A minibinder against a mycobacterial AMP-dependent synthetase/ligase domain-containing protein

Target sequence, possibly one domain of the protein: MEIRIVDPETGTRVPAETIGQIQIRGPHTLRGLCRRSREEVFTADGYYCSADLGHLDANGYLFYHGRSDDMFKVSGATVYPVEVETALRTIDGVSNAFVTNVAGAQGQRLAAAAVCSTPALTSEDLRTSAGQVLSAFKVPTVWLLLADDADIPRGPTGKVDLQRLRDMLANTA

Starting binder, 63 residues: SEEFLERVELRDGFSAELYRSGNEIKHILFNPEGRPVTVIVFDPARNSLEEAMRFSELLVSFQ

Here is the predicted structure of the unmutated complex.
Amino acid sequence: MEIRIVDPETGTRVPAETIGQIQIRGPHTLRGLCRRSREEVFTADGYYCSADLGHLDANGYLFYHGRSDDMFKVSGATVYPVEVETALRTIDGVSNAFVTNVAGAQGQRLAAAAVCSTPALTSEDLRTSAGQVLSAFKVPTVWLLLADDADIPRGPTGKVDLQRLRDMLANTA
Amino acid sequence: SEEFLERVELRDGFSAELYRSGNEIKHILFNPEGRPVTVIVFDPARNSLEEAMRFSELLVSFQ
Repeated sequence: MEIRIVDPETGTRVPAETIGQIQIRGPHTLRGLCRRSREEVFTADGYYCSADLGHLDANGYLFYHGRSDDMFKVSGATVYPVEVETALRTIDGVSNAFVTNVAGAQGQRLAAAAVCSTPALTSEDLRTSAGQVLSAFKVPTVWLLLADDADIPRGPTGKVDLQRLRDMLANTA
Repeated sequence: SEEFLERVELRDGFSAELYRSGNEIKHILFNPEGRPVTVIVFDPARNSLEEAMRFSELLVSFQ
């Protein structure tokens, strides 16, 4: 079995640590799967185009990041929430971060909930710090700063409740 | 350090062993002969066990 990560817009392989579409090829293809539209789901070189996102690390481990509908466009450019979240977690005083989109006057806006270890951090501090490590279109424009990770809305399994998170972020916009 | 969580049966005699590694869950997929064939890392804050098992079963279908 062979796994590669590609840019879903160009179809070209991306380097290690870069998020993209997971494509799969193996000696046995789609055992027990429906074969209605093989040309729609396979590349010319025989890779299955999954609807799944991930990256390979330098050791070849596959990190799964969810379905393709977990990404969105900002001014025509693709934004992966996990990429932004990872960058935000590198900022001093940010212990956790979750990113989604909310509606705005000119379309979808990138929004972040940040768990901050100090009350001295402001949304302007975070926006400035994020701008030092992210392209401008990947910097959130809506911010919710939380003092406690327990304030992040989660279901019984510990998975973030994205609908409640969006509702919380929309109320701060 | 990694903590063993459980072993789960997959299609066609494959299996997964699940490990907690920090805030992540690692799936080690095994073929019917008991050999490891791939490692997948999931974030339980973003993906349920059901979603992770669906993707693990998808990978098995190409073995």

The site centred on the exposed edge of a target strand running through Y61, L62, F63 and Y64, which the binder's fourth strand joined through the backbones of V39 and V41. The following binder loop placed A45 against target V160 and R46 beside target E85 and V99. The binder's helix ran from the target's charged K159, D52 and R67 to a mostly hydrophobic surface around I24, L30 and Y48.

All structures and outcomes here were computed, with no affinity measured. Each mutant was made from and compared with the current lead, initially the starting binder.

I40V+V41P+R46Y was predicted to be very harmful. No reliable binding pose emerged, so only the old contacts offered clues. Binder V41 had paired with the backbones of target L62 and Y64, and proline, lacking an amide hydrogen, could have broken that pairing. Tyrosine also could not reproduce the salt bridge from R46 to target E85.

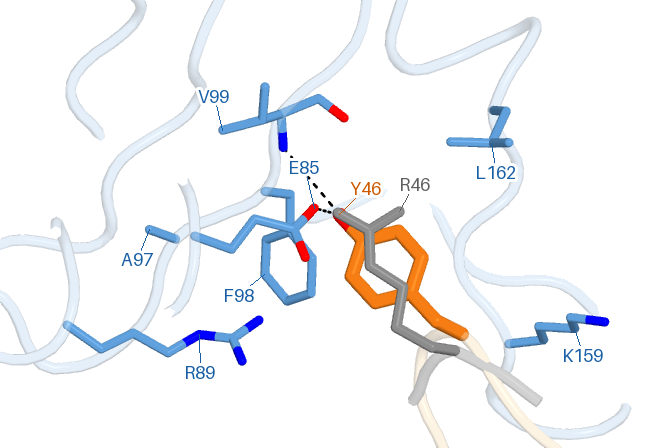
Binder R46Y near target E85, R89 and V99, with the old side chain gray, the new one orange and target residues blue. Only one of the repeated predictions is pictured each time, with dashes for its possible hydrogen bonds; the text goes by what most predictions agree on, which may be fewer bonds.

With P44V+A45P+F62V, predicted affinity fell. In the binder loop, V44 made no stable contact, and P45 rested on target R89 and F98 without the backbone hydrogen bond to V160. At the helix end, V62 kept target I24 and T29 and gained a backbone bond to H28, but lost L30 and Y48. Either the stiffer loop or the smaller side chain could have been responsible.

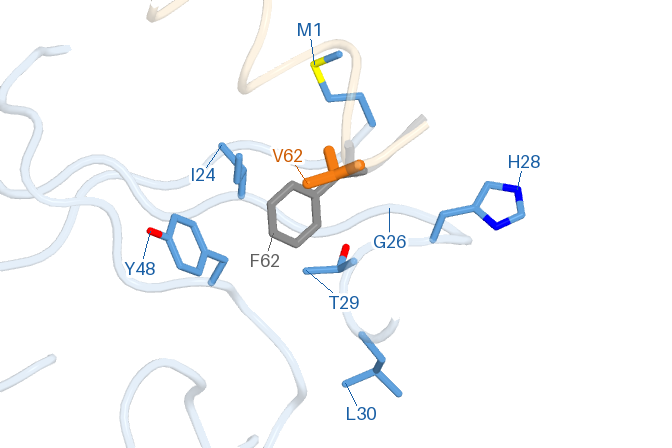
Binder F62V with target I24, H28, T29, L30 and Y48.

V41R+F55L+Q63F also lowered predicted affinity. Binder R41 preserved the strand pairing and added a salt bridge to target D57. However, where F55 had covered target I22, D52, L62 and Y64, leucine reached only Y64, and binder F63 lost the hydrogen bonds to target H28 and R31. The cost could not be assigned to any one substitution.

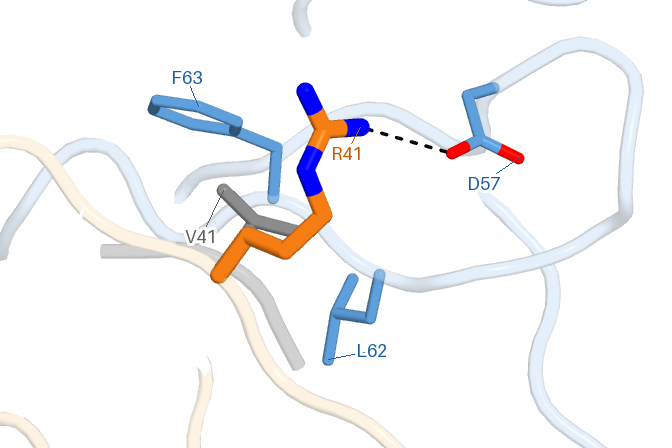
Binder V41R with target D57, L62 and F63.

E17D+T38I+N47V was predicted to be harmless, but brought no gain and was not kept. Binder position 17 stayed out of the interface. I38 added target L62 to its contact with M1, and V47 added target H65 to Y64. Neighbouring binder residues I40 and F42 lost their contacts, so the packing seemed merely to have been redistributed.

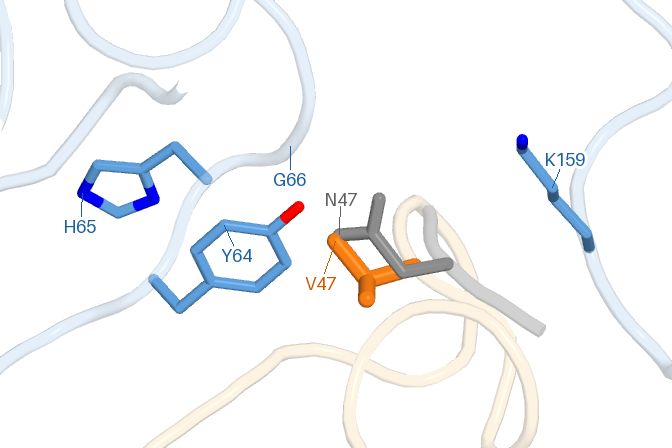
Binder N47V with target Y64, H65 and G66.

R11E+F42W+R54S left predicted affinity about the same. Binder W42 still lay on target Y64, while E11 let go of target R31. S54 gave up all of arginine's contacts, including a salt bridge to target D52 and a hydrogen bond to Y64. That arginine had also sat close to the positive target R67, so repulsion may have offset much of its benefit.

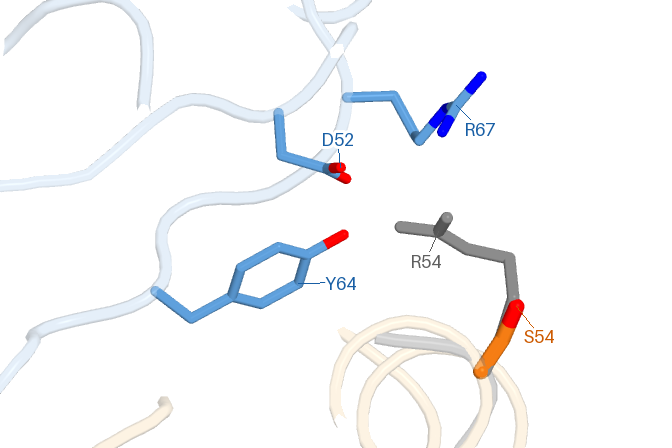
Binder R54S with target D52, Y64 and R67.

D12Y+A45S+R54L was likewise predicted to be harmless. Binder S45 retained the backbone bond to target V160, touched F98 and hydrogen-bonded to R154. The salt bridges from binder D12 to target R31 and from binder R54 to target D52 both disappeared. Either they mattered little or the serine compensated for them.

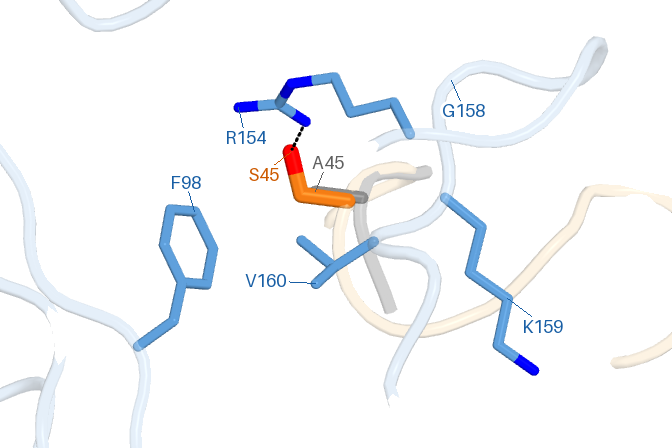
Binder A45S with target F98, R154 and V160.

For D12L+V41L+E51K, predicted affinity fell sharply. Binder L41 made the same contacts as valine, and L12 lost a salt bridge that the previous mutant had managed without. That left the charge reversal as the likeliest cause. E51 had paired with target K159, whereas K51 put a positive charge beside it, although it did find a new partner in target D70.

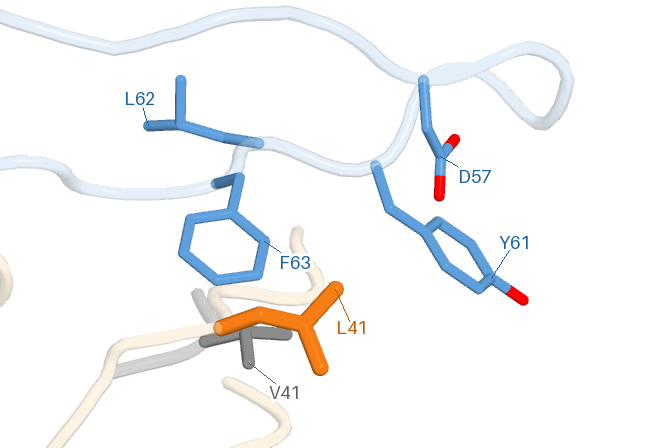
Binder V41L with target Y61, L62 and F63.

R54E+F55R+L59A was predicted to be very harmful. Binder E54 made no lasting contact, and R55 formed a salt bridge with target D52 but approached R67 and left the hydrophobic I22 and L62. A59 kept target M1 while losing I3 and I24, and binder L58 came off target I24 and Y48 as well. Stripping so much nonpolar packing from the helix probably outweighed the new ion pair.

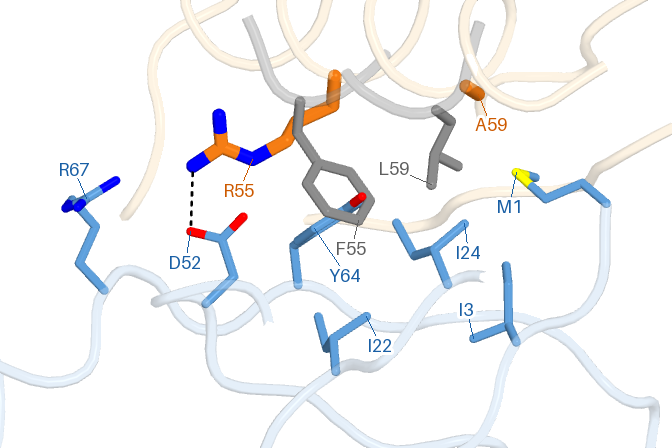
Binder F55R and L59A with target M1, I3, I22, I24, D52 and R67.

V39T+A45G+N47D reduced predicted affinity. Binder T39 lost both the packing against target Y61 and the backbone pairing with L62, while G45 no longer held target V160. D47 stayed on target Y64, but the neighbouring R46 lost its hydrogen bond to target V99. A more polar strand residue and a more flexible loop may each have loosened the fit.

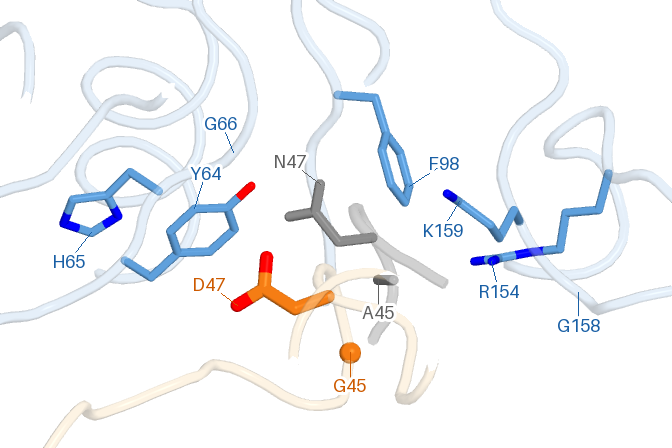
Binder A45G and N47D with target Y64, F98 and R154.

With F42Y+A45Q+E51Q, predicted affinity rose, and this mutant became the current lead. Binder Q45 kept the backbone bond to target V160, lay against F98 and hydrogen-bonded to N96 and R154. Glutamine plausibly suited this spot because it has reach and an amide that both donates and accepts hydrogen bonds. Y42 stayed on target Y64, and Q51 replaced the salt bridge to target K159 with a hydrogen bond. Nearby, binder D43 gained a salt bridge to target R89, and R46 reached target L162. Position 45 showed the richest new contacts, though it was not tested alone.

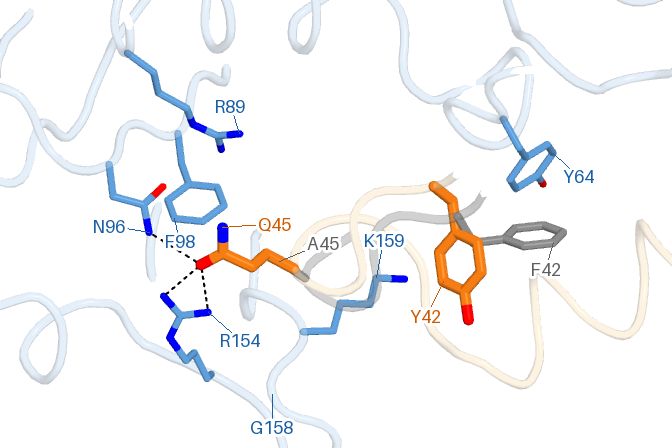
Binder A45Q and F42Y with target Y64, N96, F98 and R154.

N47Y+L58V+F62L was predicted to be harmless and left the current lead in place. Binder Y47 spread across target Y64, H65 and G66, hydrogen-bonding to the H65 backbone. The smaller helix residues covered less, with V58 retaining target Y48 and the new leucine at 62 retaining target I24 and Y48. Gains in the loop may have balanced these losses, or the patch may simply have tolerated smaller hydrophobic residues.

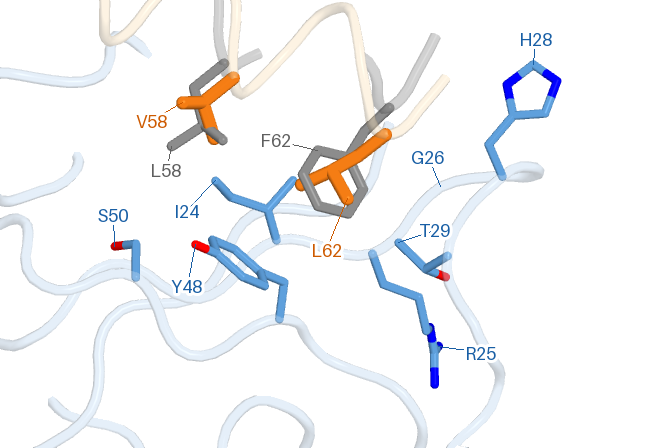
Binder F62L and L58V with target I24, T29 and Y48.

Q45R+R46Y+F55L brought a large fall in predicted affinity. Binder R45 only grazed target S95 and lost all of glutamine's contacts, perhaps because a positive side chain was unwelcome near target R154. Y46 leaned on target R89, without the salt bridge to E85 or the hydrogen bond to V99. L55 again reached only target Y64, but the loss of both loop attachments looked more serious.

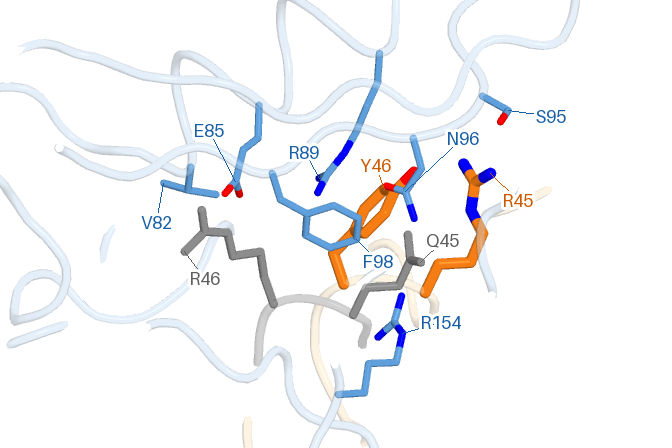
Binder R46Y and Q45R with target E85, R89, S95, N96 and R154.

I40K+Q45L+F62W was predicted to be very harmful, and the binder could not be placed reliably on the target. Leucine could not have made the side-chain hydrogen bonds of Q45. Lysine may also have brought charge too near target L62 and Y64, and tryptophan may have crowded the target's I24 patch, but without a pose these remained guesses.

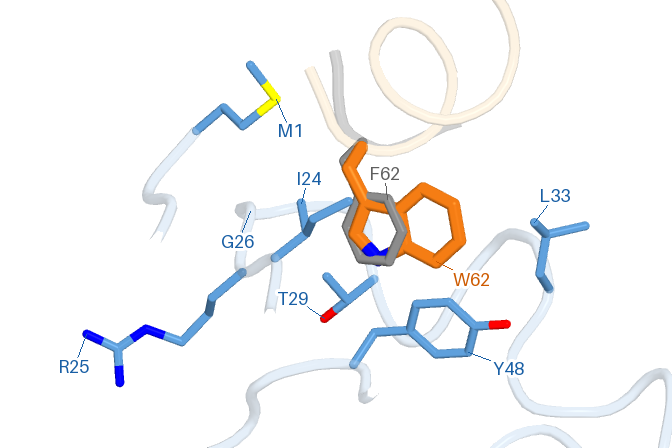
Binder F62W with target M1, I24, T29 and Y48.

For R11K+Q51D+F55N, predicted affinity fell. Binder K11 kept the hydrogen bond to the backbone of target R31, and D51 restored a salt bridge to target K159. N55 hydrogen-bonded to target D52 and touched Y64, but left I22 and L62. Since the other substitutions kept their partners, a small polar residue at this largely hydrophobic spot was the main suspect.

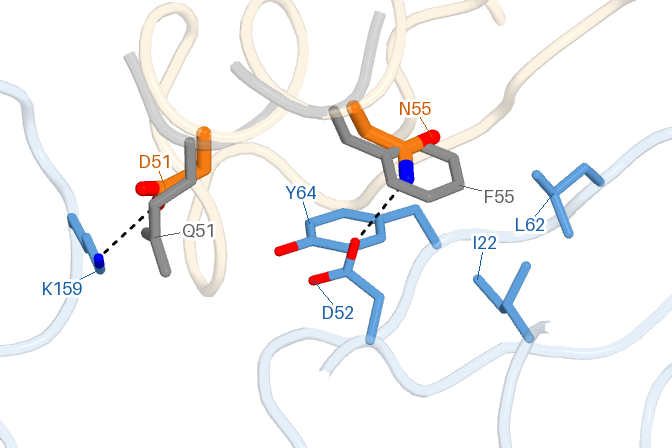
Binder F55N and Q51D with target I22, D52, Y64 and K159.

V39I+D43P+Q45S lowered predicted affinity greatly. Binder I39 behaved like valine, but P43 lost the salt bridge to target R89, S45 lost target N96, F98, R154 and V160, and R46 released target V99 and L162. Serine at 45 had held V160 in an earlier mutant, which suggested that the proline helped displace the loop here.

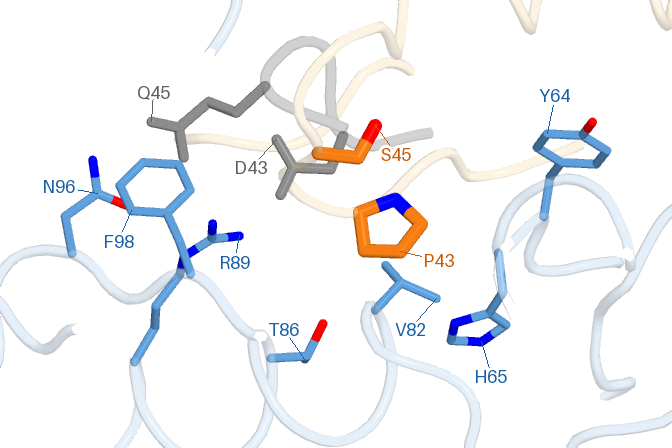
Binder Q45S and D43P with target V82, R89, N96 and F98.

R11F+V39I+Q45D was predicted to be harmful. Binder F11 settled against target R31, G32 and L33, and I39 again preserved the strand contacts. D45 kept target F98 and V160 and formed a salt bridge with R154, but lost the hydrogen bond to N96. Binder D43 and R46 also lost target R89 and L162, respectively. Matching one charge seemed a poor exchange for glutamine's wider network, although the other substitutions could have contributed.

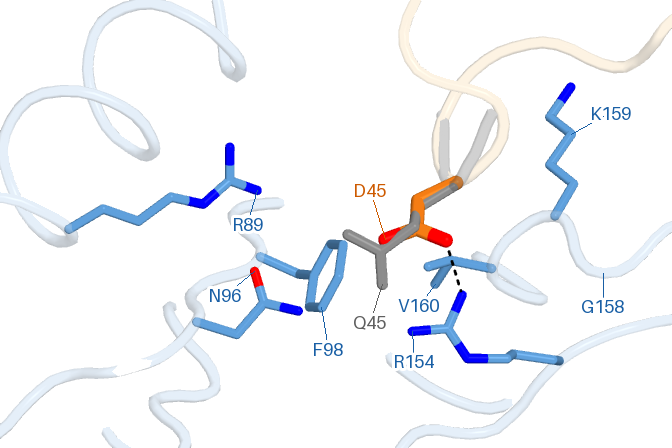
Binder Q45D with target N96, F98, R154 and V160.

With T38V+Q45M+F62Q, predicted affinity fell steeply. Binder V38 touched target M1 and I3. M45, similar to glutamine in size but without its amide, found no stable partner, and R46 lost target V99 and L162 while nearing the positive R89. Q62 gained a backbone bond to target G26 but set a polar group against I24 and Y48, which may have added to the cost.

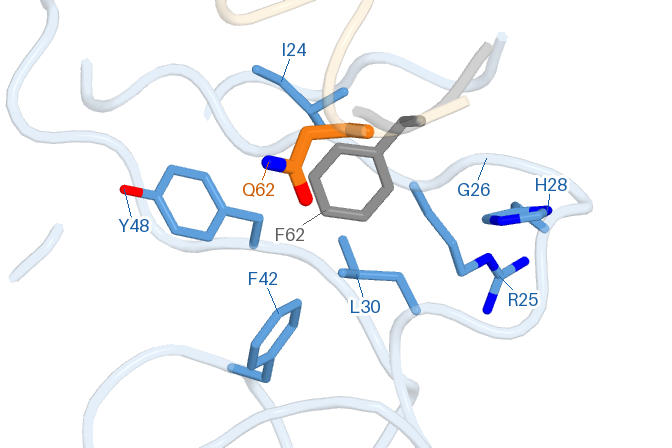
Binder F62Q with target I24, G26, L30 and Y48.

N23R+F55L+S61Q was predicted to be helpful and became the current lead. Binder N23, on the third strand, had made no stable contact. The longer arginine hydrogen-bonded to target N96 and lay against R89 despite their like charges, while binder D43 lost its bridge to that residue. Q61 stayed on target L30 but lost the backbone bond to R31. L55 touched only target Y64, just as in two earlier mutants that lost ground, so those falls may have owed more to the accompanying substitutions. The new reach of R23 was a plausible, unproven source of the gain.

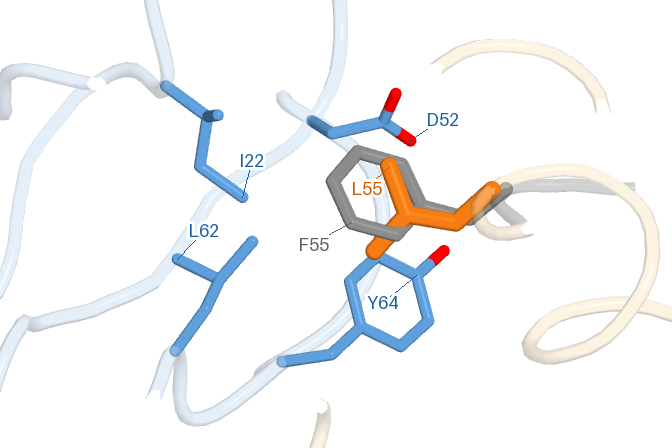
Binder F55L with target I22, D52, L62 and Y64.

Q45M+N47D+Q63K was predicted to be very harmful. Binder M45 touched target R154 but made none of glutamine's hydrogen bonds, and R46 again lost target V99 and L162. D47 gained a hydrogen bond to the backbone of target G66 but sat near the negative D70, while K63 only brushed target M1 and P27. Both mutants with methionine at 45 thus loosened the loop in a similar way.

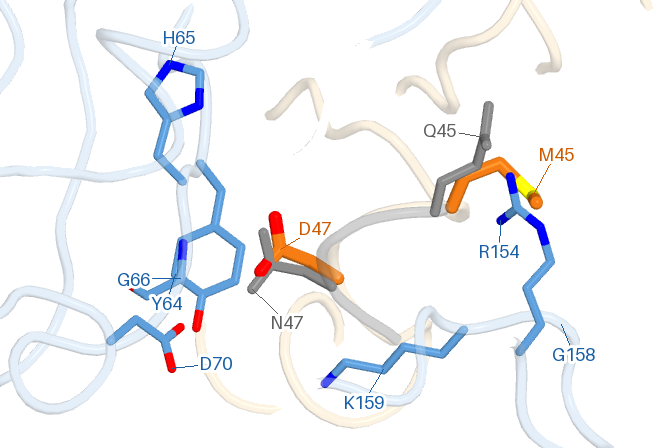
Binder Q45M and N47D with target Y64, G66, D70 and R154.

The best design overall combined F42Y+A45Q+E51Q with N23R+F55L+S61Q. Its modelled interface was confident, and its predicted affinity was far above that of the starting binder.

Final sequence: SEEFLERVELRDGFSAELYRSGREIKHILFNPEGRPVTVIVYDPQRNSLEQAMRLSELLVQFQ

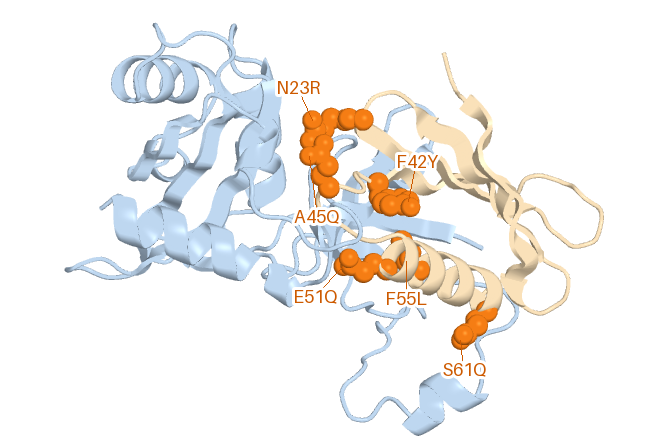
The whole final complex, with the target pale blue, the binder pale orange and side chains that differ from the start as orange spheres.

The predictions favored a binder that paired its strand with target L62 and Y64 through positions 39 and 41, both valine in the best design, and held the following loop against the target. Glutamine was preferred at binder position 45, where it joined target N96, F98, R154 and V160, and every mutant that replaced it lost ground, though always alongside other substitutions. Arginine was favored at 46 for target E85 and V99. The improved designs also carried an aromatic residue at 42 on target Y64 and glutamine at 51 beside target K159, and the best added arginine at 23 reaching target N96. Along the binder helix, the predictions favored hydrophobic side chains at 55, 58, 59 and 62, with either phenylalanine or leucine accepted at 55 and 62. The salt bridges from binder positions 12 and 54 appeared dispensable.

The features to avoid, each inferred from combined substitutions, were proline in the binder's pairing strand or the loop after it, glycine or a long side chain without an amide at 45, tyrosine at 46, a positive charge at 51, and polar residues at 55 or 62. New salt bridges did not rescue predicted affinity when the loop's hydrogen bonds or the helix's hydrophobic packing were given up.